Q: What is the target, and where does the binder sit?

A: It is an OmpA-like domain-containing protein from an unclassified Acinetobacter, possibly just one domain of it. The binder, a nanobody, sits against a helix and a neighboring strand and loop. Every structure and outcome here is a prediction, with no binding measurement behind it.

Q: The target sequence is: MIPVNFRLNTQFSLNQAEQQIIDAVLKNRIIEFESGSAILAASGVQILDEMAVVLKRVRGKKVKILGHTDSSGDADKNIILSQQRADAVKTYLIHKNIPAESLSTEGLGSNKPVADNTTSEGRKKNRRIEFEVL

The starting nanobody, numbered sequentially along its chain, is: QVQLQESGGGLVQAGGSLRLSCAASGIEGIVLAMAWYRQTPGKQRERIAIIFSLGNTQYVDSVKGRFTISRDDAKNTMYLQMNSLIPEDTAVYYCNLAQQRGGEMEKFWGRGTQVTVSS

Backbone model:
């Protein structure tokens, strides 16, 4: 009989492999938007074209698109902006033939920082889109 | 100019239900989100539920599973269905709307409606 912890680790490992492939598309790049908006910049579009190719390989899995801001400005406006950005990414990927039902979005504003918001470099890292295999 | 009118507040027994409505008029831009906030005396106003333009929702933990935010776009009206009410839900409830206009996000507030939950 396979232990419960082994079964959970096996499922987590399968999602980790697909997650690593998705993360590799991003590398050290960020999906950029025009300042203060949800309009994708050309460099963001290029990354999403590459992401669409990879997402077709993980068919059968659901993917959550997470929007984040740095801590600058109004926290409630940042929730709205990050949701708009996550939705713009989803809309673009649907246009590239990713099934809408495989994609969900969540705008997290500044609630989940990954770097120091007191530095310009840290804020740039926090202004990001993440993809999470569910 | 955007105007928001809340209704549906009042006195209710613990375990009861209420449905709040927020009618919006004067919208001149693109509605990005509508939200419900609440405030008790001596505390900061807290956003408890938000619905975004594409229909996604978020809730604070204290109301998840009990409260449901929804929207009727044809009527420009947002609702909050509040079930399983407890005395801690006693507050003034405010409607909020965020619109995109001229490259800026503008937020608007209603007057608020009192909800009182008695034991």
């Amino acid at each position: 009989m396979i232990p419960v912890n082994f079964r959970l680790n096996t499922q987590f490992s399968l999602n980790q492999a697909e997650q690593q492939i998705i993360d590799a598309v991003l590398k050290n790049r960020i999906i950029e938007f025009e300042s203060g908006s949800a309009i994708l910049a050309a460099s963001g579009v290029q990354i999403l074209d590459e992401m669409a190719v990879v997402l077709k390989r993980v068919r059968g899995k659901k993917v959550k698109i997470l929007g984040h801001t740095d801590s600058s400005g109004d926290a409630d406006k940042n929730i709205i902006l990050s949701q708009q950005r996550a939705d713009a990414v989803k809309t673009y990927l649907i246009h590239k033939n990713i099934p809408a039902e495989s994609l969900s979005t969540e705008g997290l504003g500044s609630n989940k920082p990954v770097a120091d918001n007191t530095t310009s470099e840290g804020r740039k890292k926090n202004r990001r889109i993440e993809f999470e295999v569910l | 100019q955007v105007q928001l009118q809340e209704s549906g507040g009042g006195l209710v027994q613990a375990g009861g239900s209420l449905r709040l409505s927020c009618a919006a008029s004067g919208i001149e831009g693109i509605v990005l989100a509508m939200a419900w906030y609440r405030q008790t005396p001596g505390k900061q106003r807290e956003r408890i539920a938000i619905i975004f333009s594409l229909g996604n929702t978020q809730y604070v933990d204290s109301v998840k599973g009990r409260f449901t935010i929804s929207r009727d776009d044809a009527k420009n009206t947002m609702y909050l269905q509040m079930n399983s009410l407890i005395p801690e839900d006693t507050a003034v409830y405010y409607c909020n709307l965020a619109q995109q206009r001229g490259g800026e996000m503008e937020k608007f507030w209603g007057r608020g409606t009192q909800v009182t939950v008695s034991s």

Which residues form the site?

A: The target's helix supplies D76, K77, I79, I80, L81, Q83, Q84, D87 and T91, its strand T105 to G107, and its loops G36 and D74. Each step substitutes binder residues in the baseline, the best design so far.

Q: What does M105I in CDR3 do?

A: It is strongly disfavored by the calculation. The binder's M105 lies against target K77 and I80, and its backbone hydrogen-bonds to K77. The variant has no reliable placement, and the contacts do not explain why.

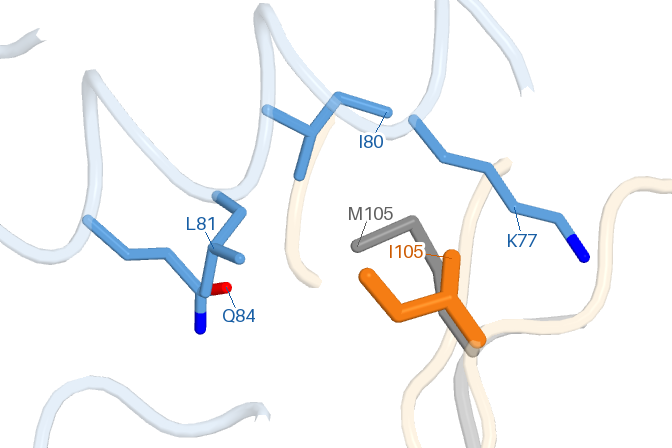
M105I near target K77, I80, L81 and Q84, with the old side chain gray, the new one orange and target residues blue. Dashes in these pictures mark polar contacts in a single prediction; the text follows the consensus of the predictions, so the two can differ.

Q: And F52Y with N56I, in CDR2?

A: The pair ranks far lower. F52 rests on target I79, I80 and Q83, while N56 hydrogen-bonds to target T105, including its backbone. Tyrosine brings a hydroxyl to a largely nonpolar patch, and isoleucine has no polar group. The pose becomes uncertain, and either could be responsible.

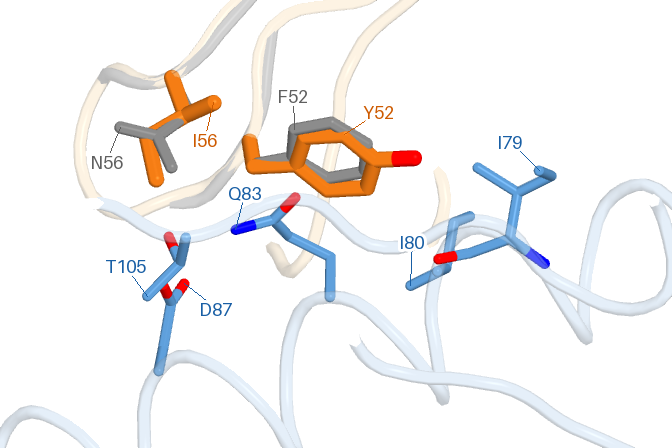
F52Y and N56I, overlaid on the earlier pose, near target I79, I80, Q83 and T105.

Q: What about F52V?

A: It is expected to be a much weaker binder, with no dependable pose. Valine is nonpolar but probably too small to cover target I79, I80 and Q83 as the ring does.

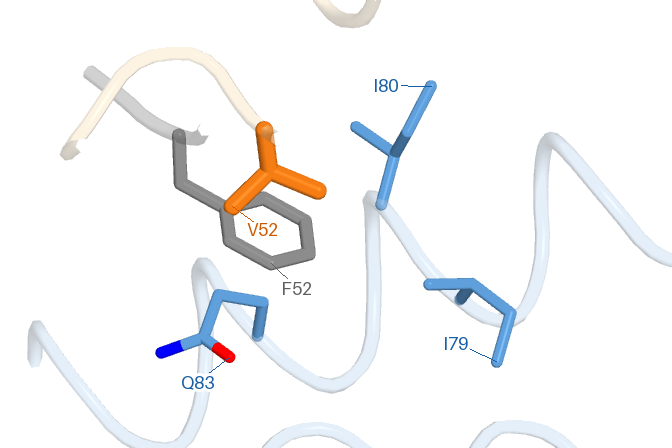
F52V beside target I79, I80 and Q83.

Q: How does N56L fare?

A: It is predicted to be very harmful. Leucine cannot form asparagine's hydrogen bonds to target T105, and the binding mode is unresolved. Its nonpolar bulk may suit this polar edge poorly.

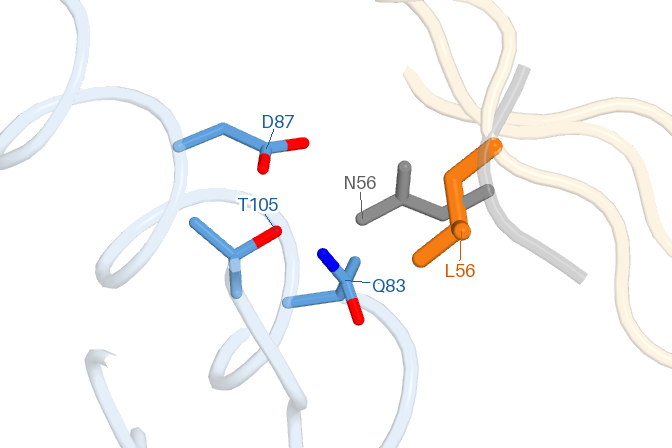
N56L near target Q83, D87 and T105.

Q: And L54V, also in CDR2?

A: It ranks lower. L54 touches target D87, and the shorter valine may not reach it, though the model is too uncertain to show that.

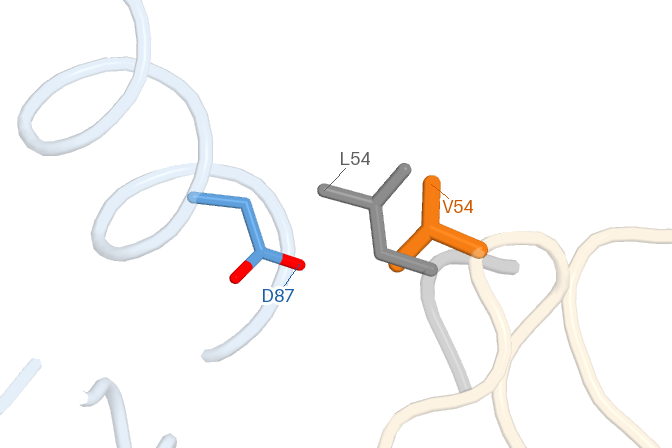
L54V beside target D87.

Q: What happens with F52Y, L54F and Q58D?

A: The modelled interface deteriorates sharply, leaving no credible pose. These CDR2 substitutions alter the ring over target I80, enlarge the residue at target D87, and shorten the glutamine that hydrogen-bonds to the backbone of target G107. Their effects cannot be separated.

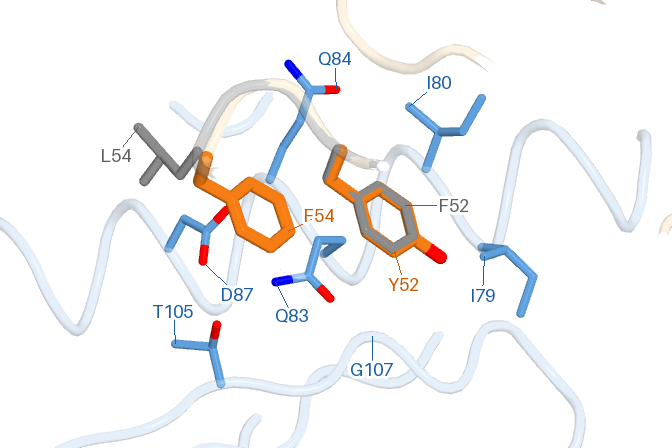
F52Y and L54F, overlaid on the earlier pose, near target I80, Q83, D87 and G107.

Q: What about L32H in CDR1 with L54Y?

A: The calculation strongly disfavors them. L32 nestles against target I80 and Q84, and L54 against D87. Rigid, more polar rings may fit these spots badly, but without a trustworthy pose neither can be singled out.

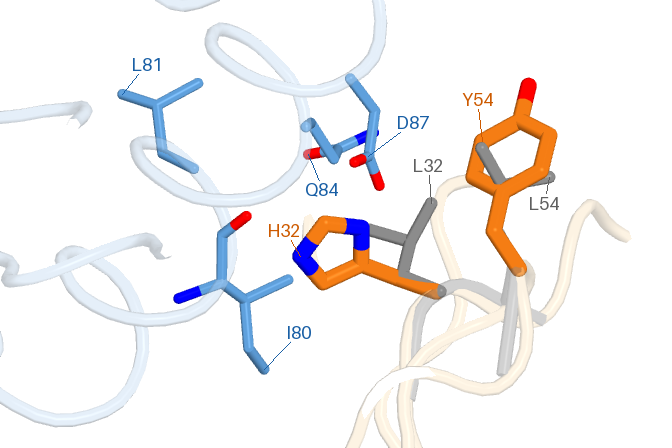
L32H and L54Y, overlaid on the earlier pose, near target I80, Q84 and D87.

Q: And N56T, Q100D and M105I together?

A: This ranks higher and becomes the baseline. T56 trades the hydrogen bonds to target T105 for contact with Q83, so those bonds appear dispensable. I105 keeps the backbone bond and side-chain contact with target K77, though not the I80 contact. CDR3 position 100 has no lasting target contact before or after. Since M105I alone ranks far lower, the gain presumably depends on one or both companions.

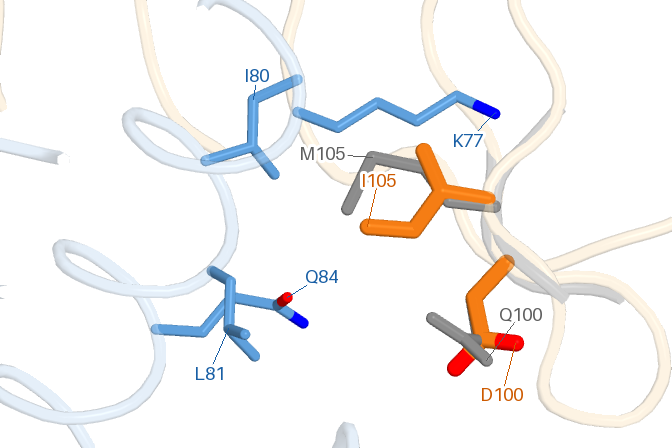
M105I and Q100D, with target K77, I80, L81 and Q84.

Q: What does F52N do?

A: It is predicted to be very harmful, and the binder has no settled position. A small polar amide probably cannot replace the ring's broad cover of target I79, I80 and Q83.

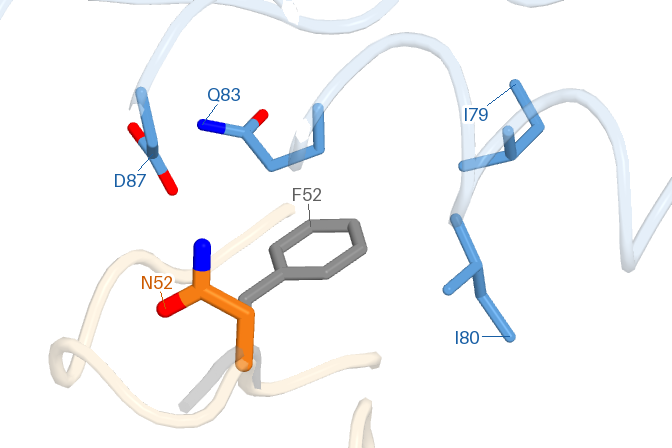
F52N, overlaid on the earlier pose, near target I79, I80, Q83 and D87.

Q: How about L54M with R101I?

A: The modelled interface improves, and both are carried forward. M54 touches target D87 as leucine does, while CDR3 position 101 makes no persistent contact in either form. Flexible methionine may fit better, but the contacts do not reveal which substitution helps.

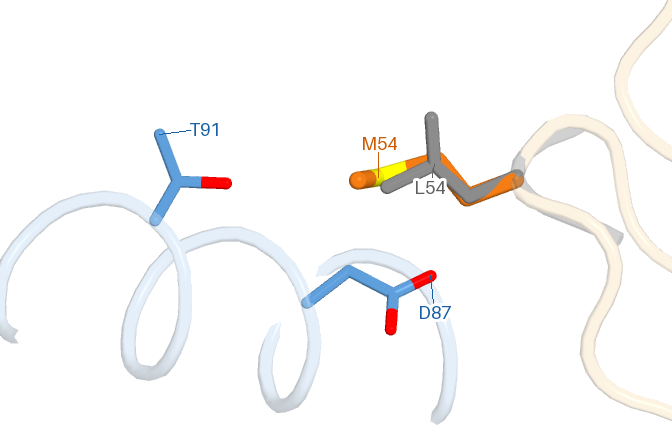
L54M near target D87 and T91.

Q: And A98I with I105Q, in CDR3?

A: They rank far lower. A98 only grazes target I80, and I98 presses against it. The binder's I105, which in this baseline reaches both K77 and I80, becomes a glutamine that touches K77 without the backbone bond. Binder Q58 gains a hydrogen bond to Q83, but binder L32, A33 and framework Y37 lose their contacts with Q84, I80 and D76, respectively. Crowding at 98 or polarity at 105 may shift the binder.

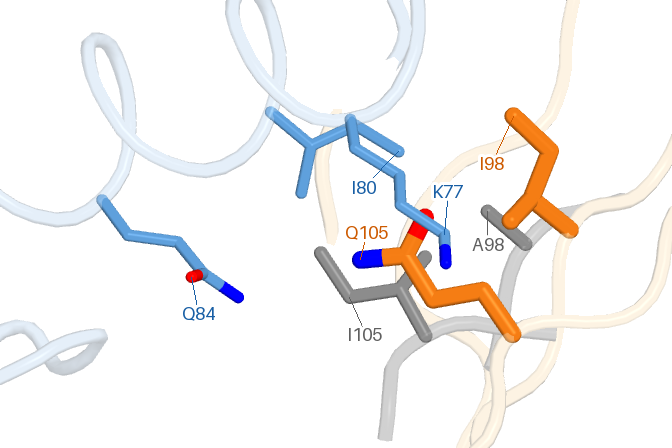
I105Q and A98I near target K77, I80 and Q84.

Q: What about L32M, F52L and Q58S?

A: A much weaker binder is expected, with no convincing placement. Both nonpolar substitutions reshape contacts around target I80, and serine may be too short to reach the backbone of target G107. Losing the ring is a plausible cause, but is not isolated here.

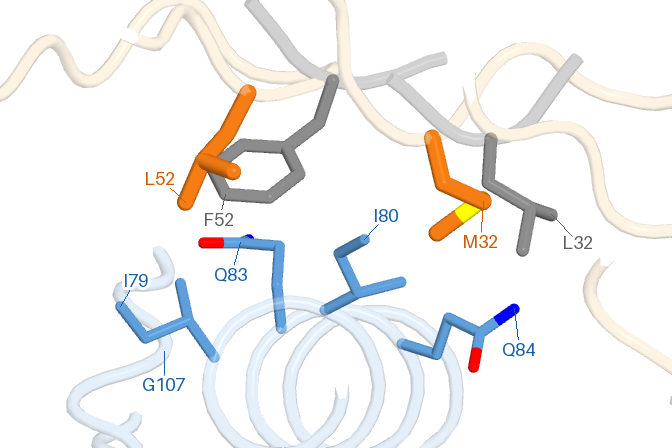
F52L and L32M near target I79, I80, Q83 and Q84.

Q: And F52L with T56S?

A: The calculation strongly disfavors this pair, and the pose is unclear. Leucine offers target I79, I80 and Q83 less surface than phenylalanine, while serine lacks the methyl of the threonine resting on Q83. Either loss could matter.

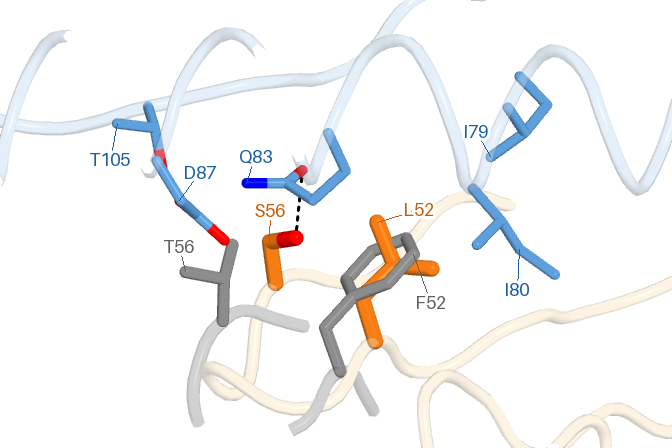
F52L and T56S near target I79, I80, Q83 and T105.

Q: What do A33R, I105F and K107A do?

A: The modelled interface deteriorates greatly. In CDR1, R33 keeps alanine's contact with target I80 and adds a salt bridge to D76. F105 touches D76, K77 and I80 but loses the backbone bond to K77. In CDR3, A107 gives up lysine's salt bridges to target D74 and D76 with nothing in return. Binder Q58 gains a bond to Q83, while L32 loses Q84 and Y37 loses D76. The new contacts apparently do not offset the losses.

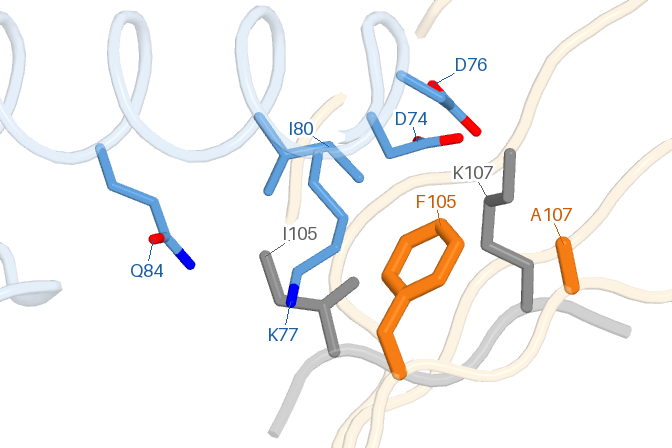
I105F and K107A near target D74, D76, K77 and I80.

Q: And Q58T, A98R and I105E?

A: They rank far lower, and no pose can be trusted. Threonine shortens the side chain that reaches the backbone of target G107, and the other two put charges beside nonpolar target I80. That may be costly, even with target K77 near the glutamate.

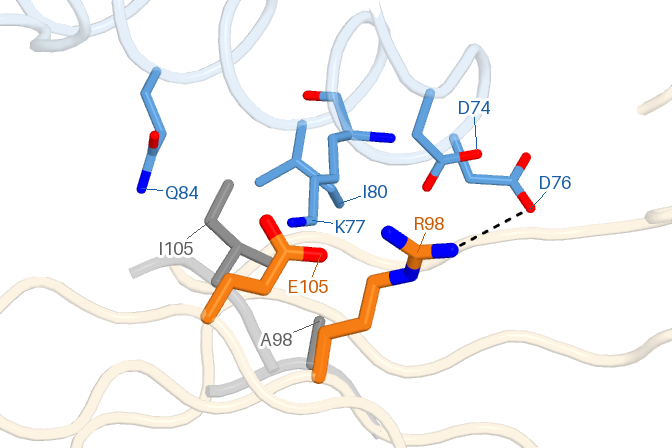
I105E and A98R near target D76, K77 and I80.

Q: What does K107F do?

A: It is predicted to be helpful and is kept. The salt bridges to target D74 and D76 disappear, but the ring lies against D76, K77 and I80. Binder Y37, R47 and I50 also gain packing against D76, I79 and I80, respectively. Broad, close contact seems worth more here than salt bridges, which must compete with water.

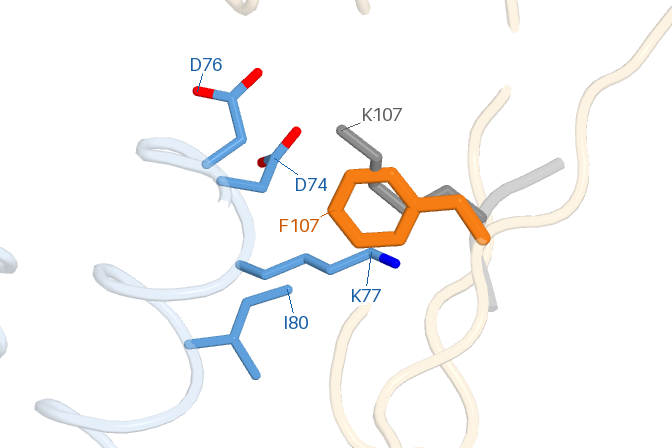
K107F near target D74, D76, K77 and I80.

Q: Which design is best overall?

A: The one carrying L54M, N56T, Q100D, R101I, M105I and K107F. It ranks far higher than the start and has a confidently modelled interface, where I105 also reaches target L81. Its sequence is: QVQLQESGGGLVQAGGSLRLSCAASGIEGIVLAMAWYRQTPGKQRERIAIIFSMGTTQYVDSVKGRFTISRDDAKNTMYLQMNSLIPEDTAVYYCNLAQDIGGEIEFFWGRGTQVTVSS

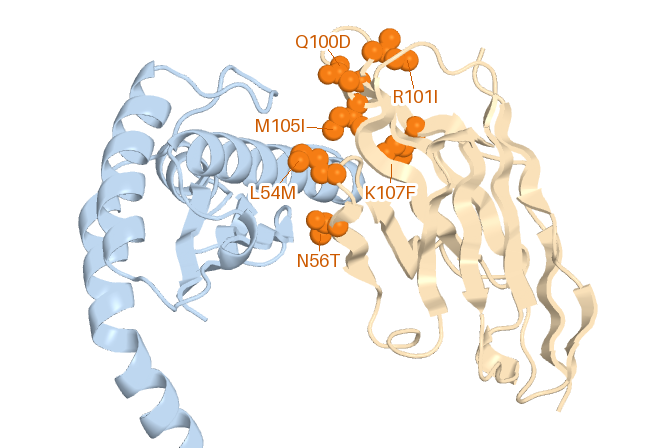
The final complex, target pale blue and binder pale orange, with side chains that differ from the start as orange spheres.

Q: What does this target want from a binder?

A: The predictions favor nonpolar cover around target I80, from phenylalanines at binder positions 52 and 107, supported by L32, A33, I50 and I105. They retain polar anchors: binder Y37 and R47 to target D76, Q58 to the backbone of target G107, and the backbone of I105 to target K77. M54, T56 and I105 are favored only as parts of combinations, as are D100 and I101, which lack steady target contacts.

The predictions argue against small or polar residues at 52, valine at 54 and leucine at 56. Bulky residues at 33 or 98, and glutamine, glutamate or phenylalanine at 105, also look unpromising, though they appear only alongside other substitutions.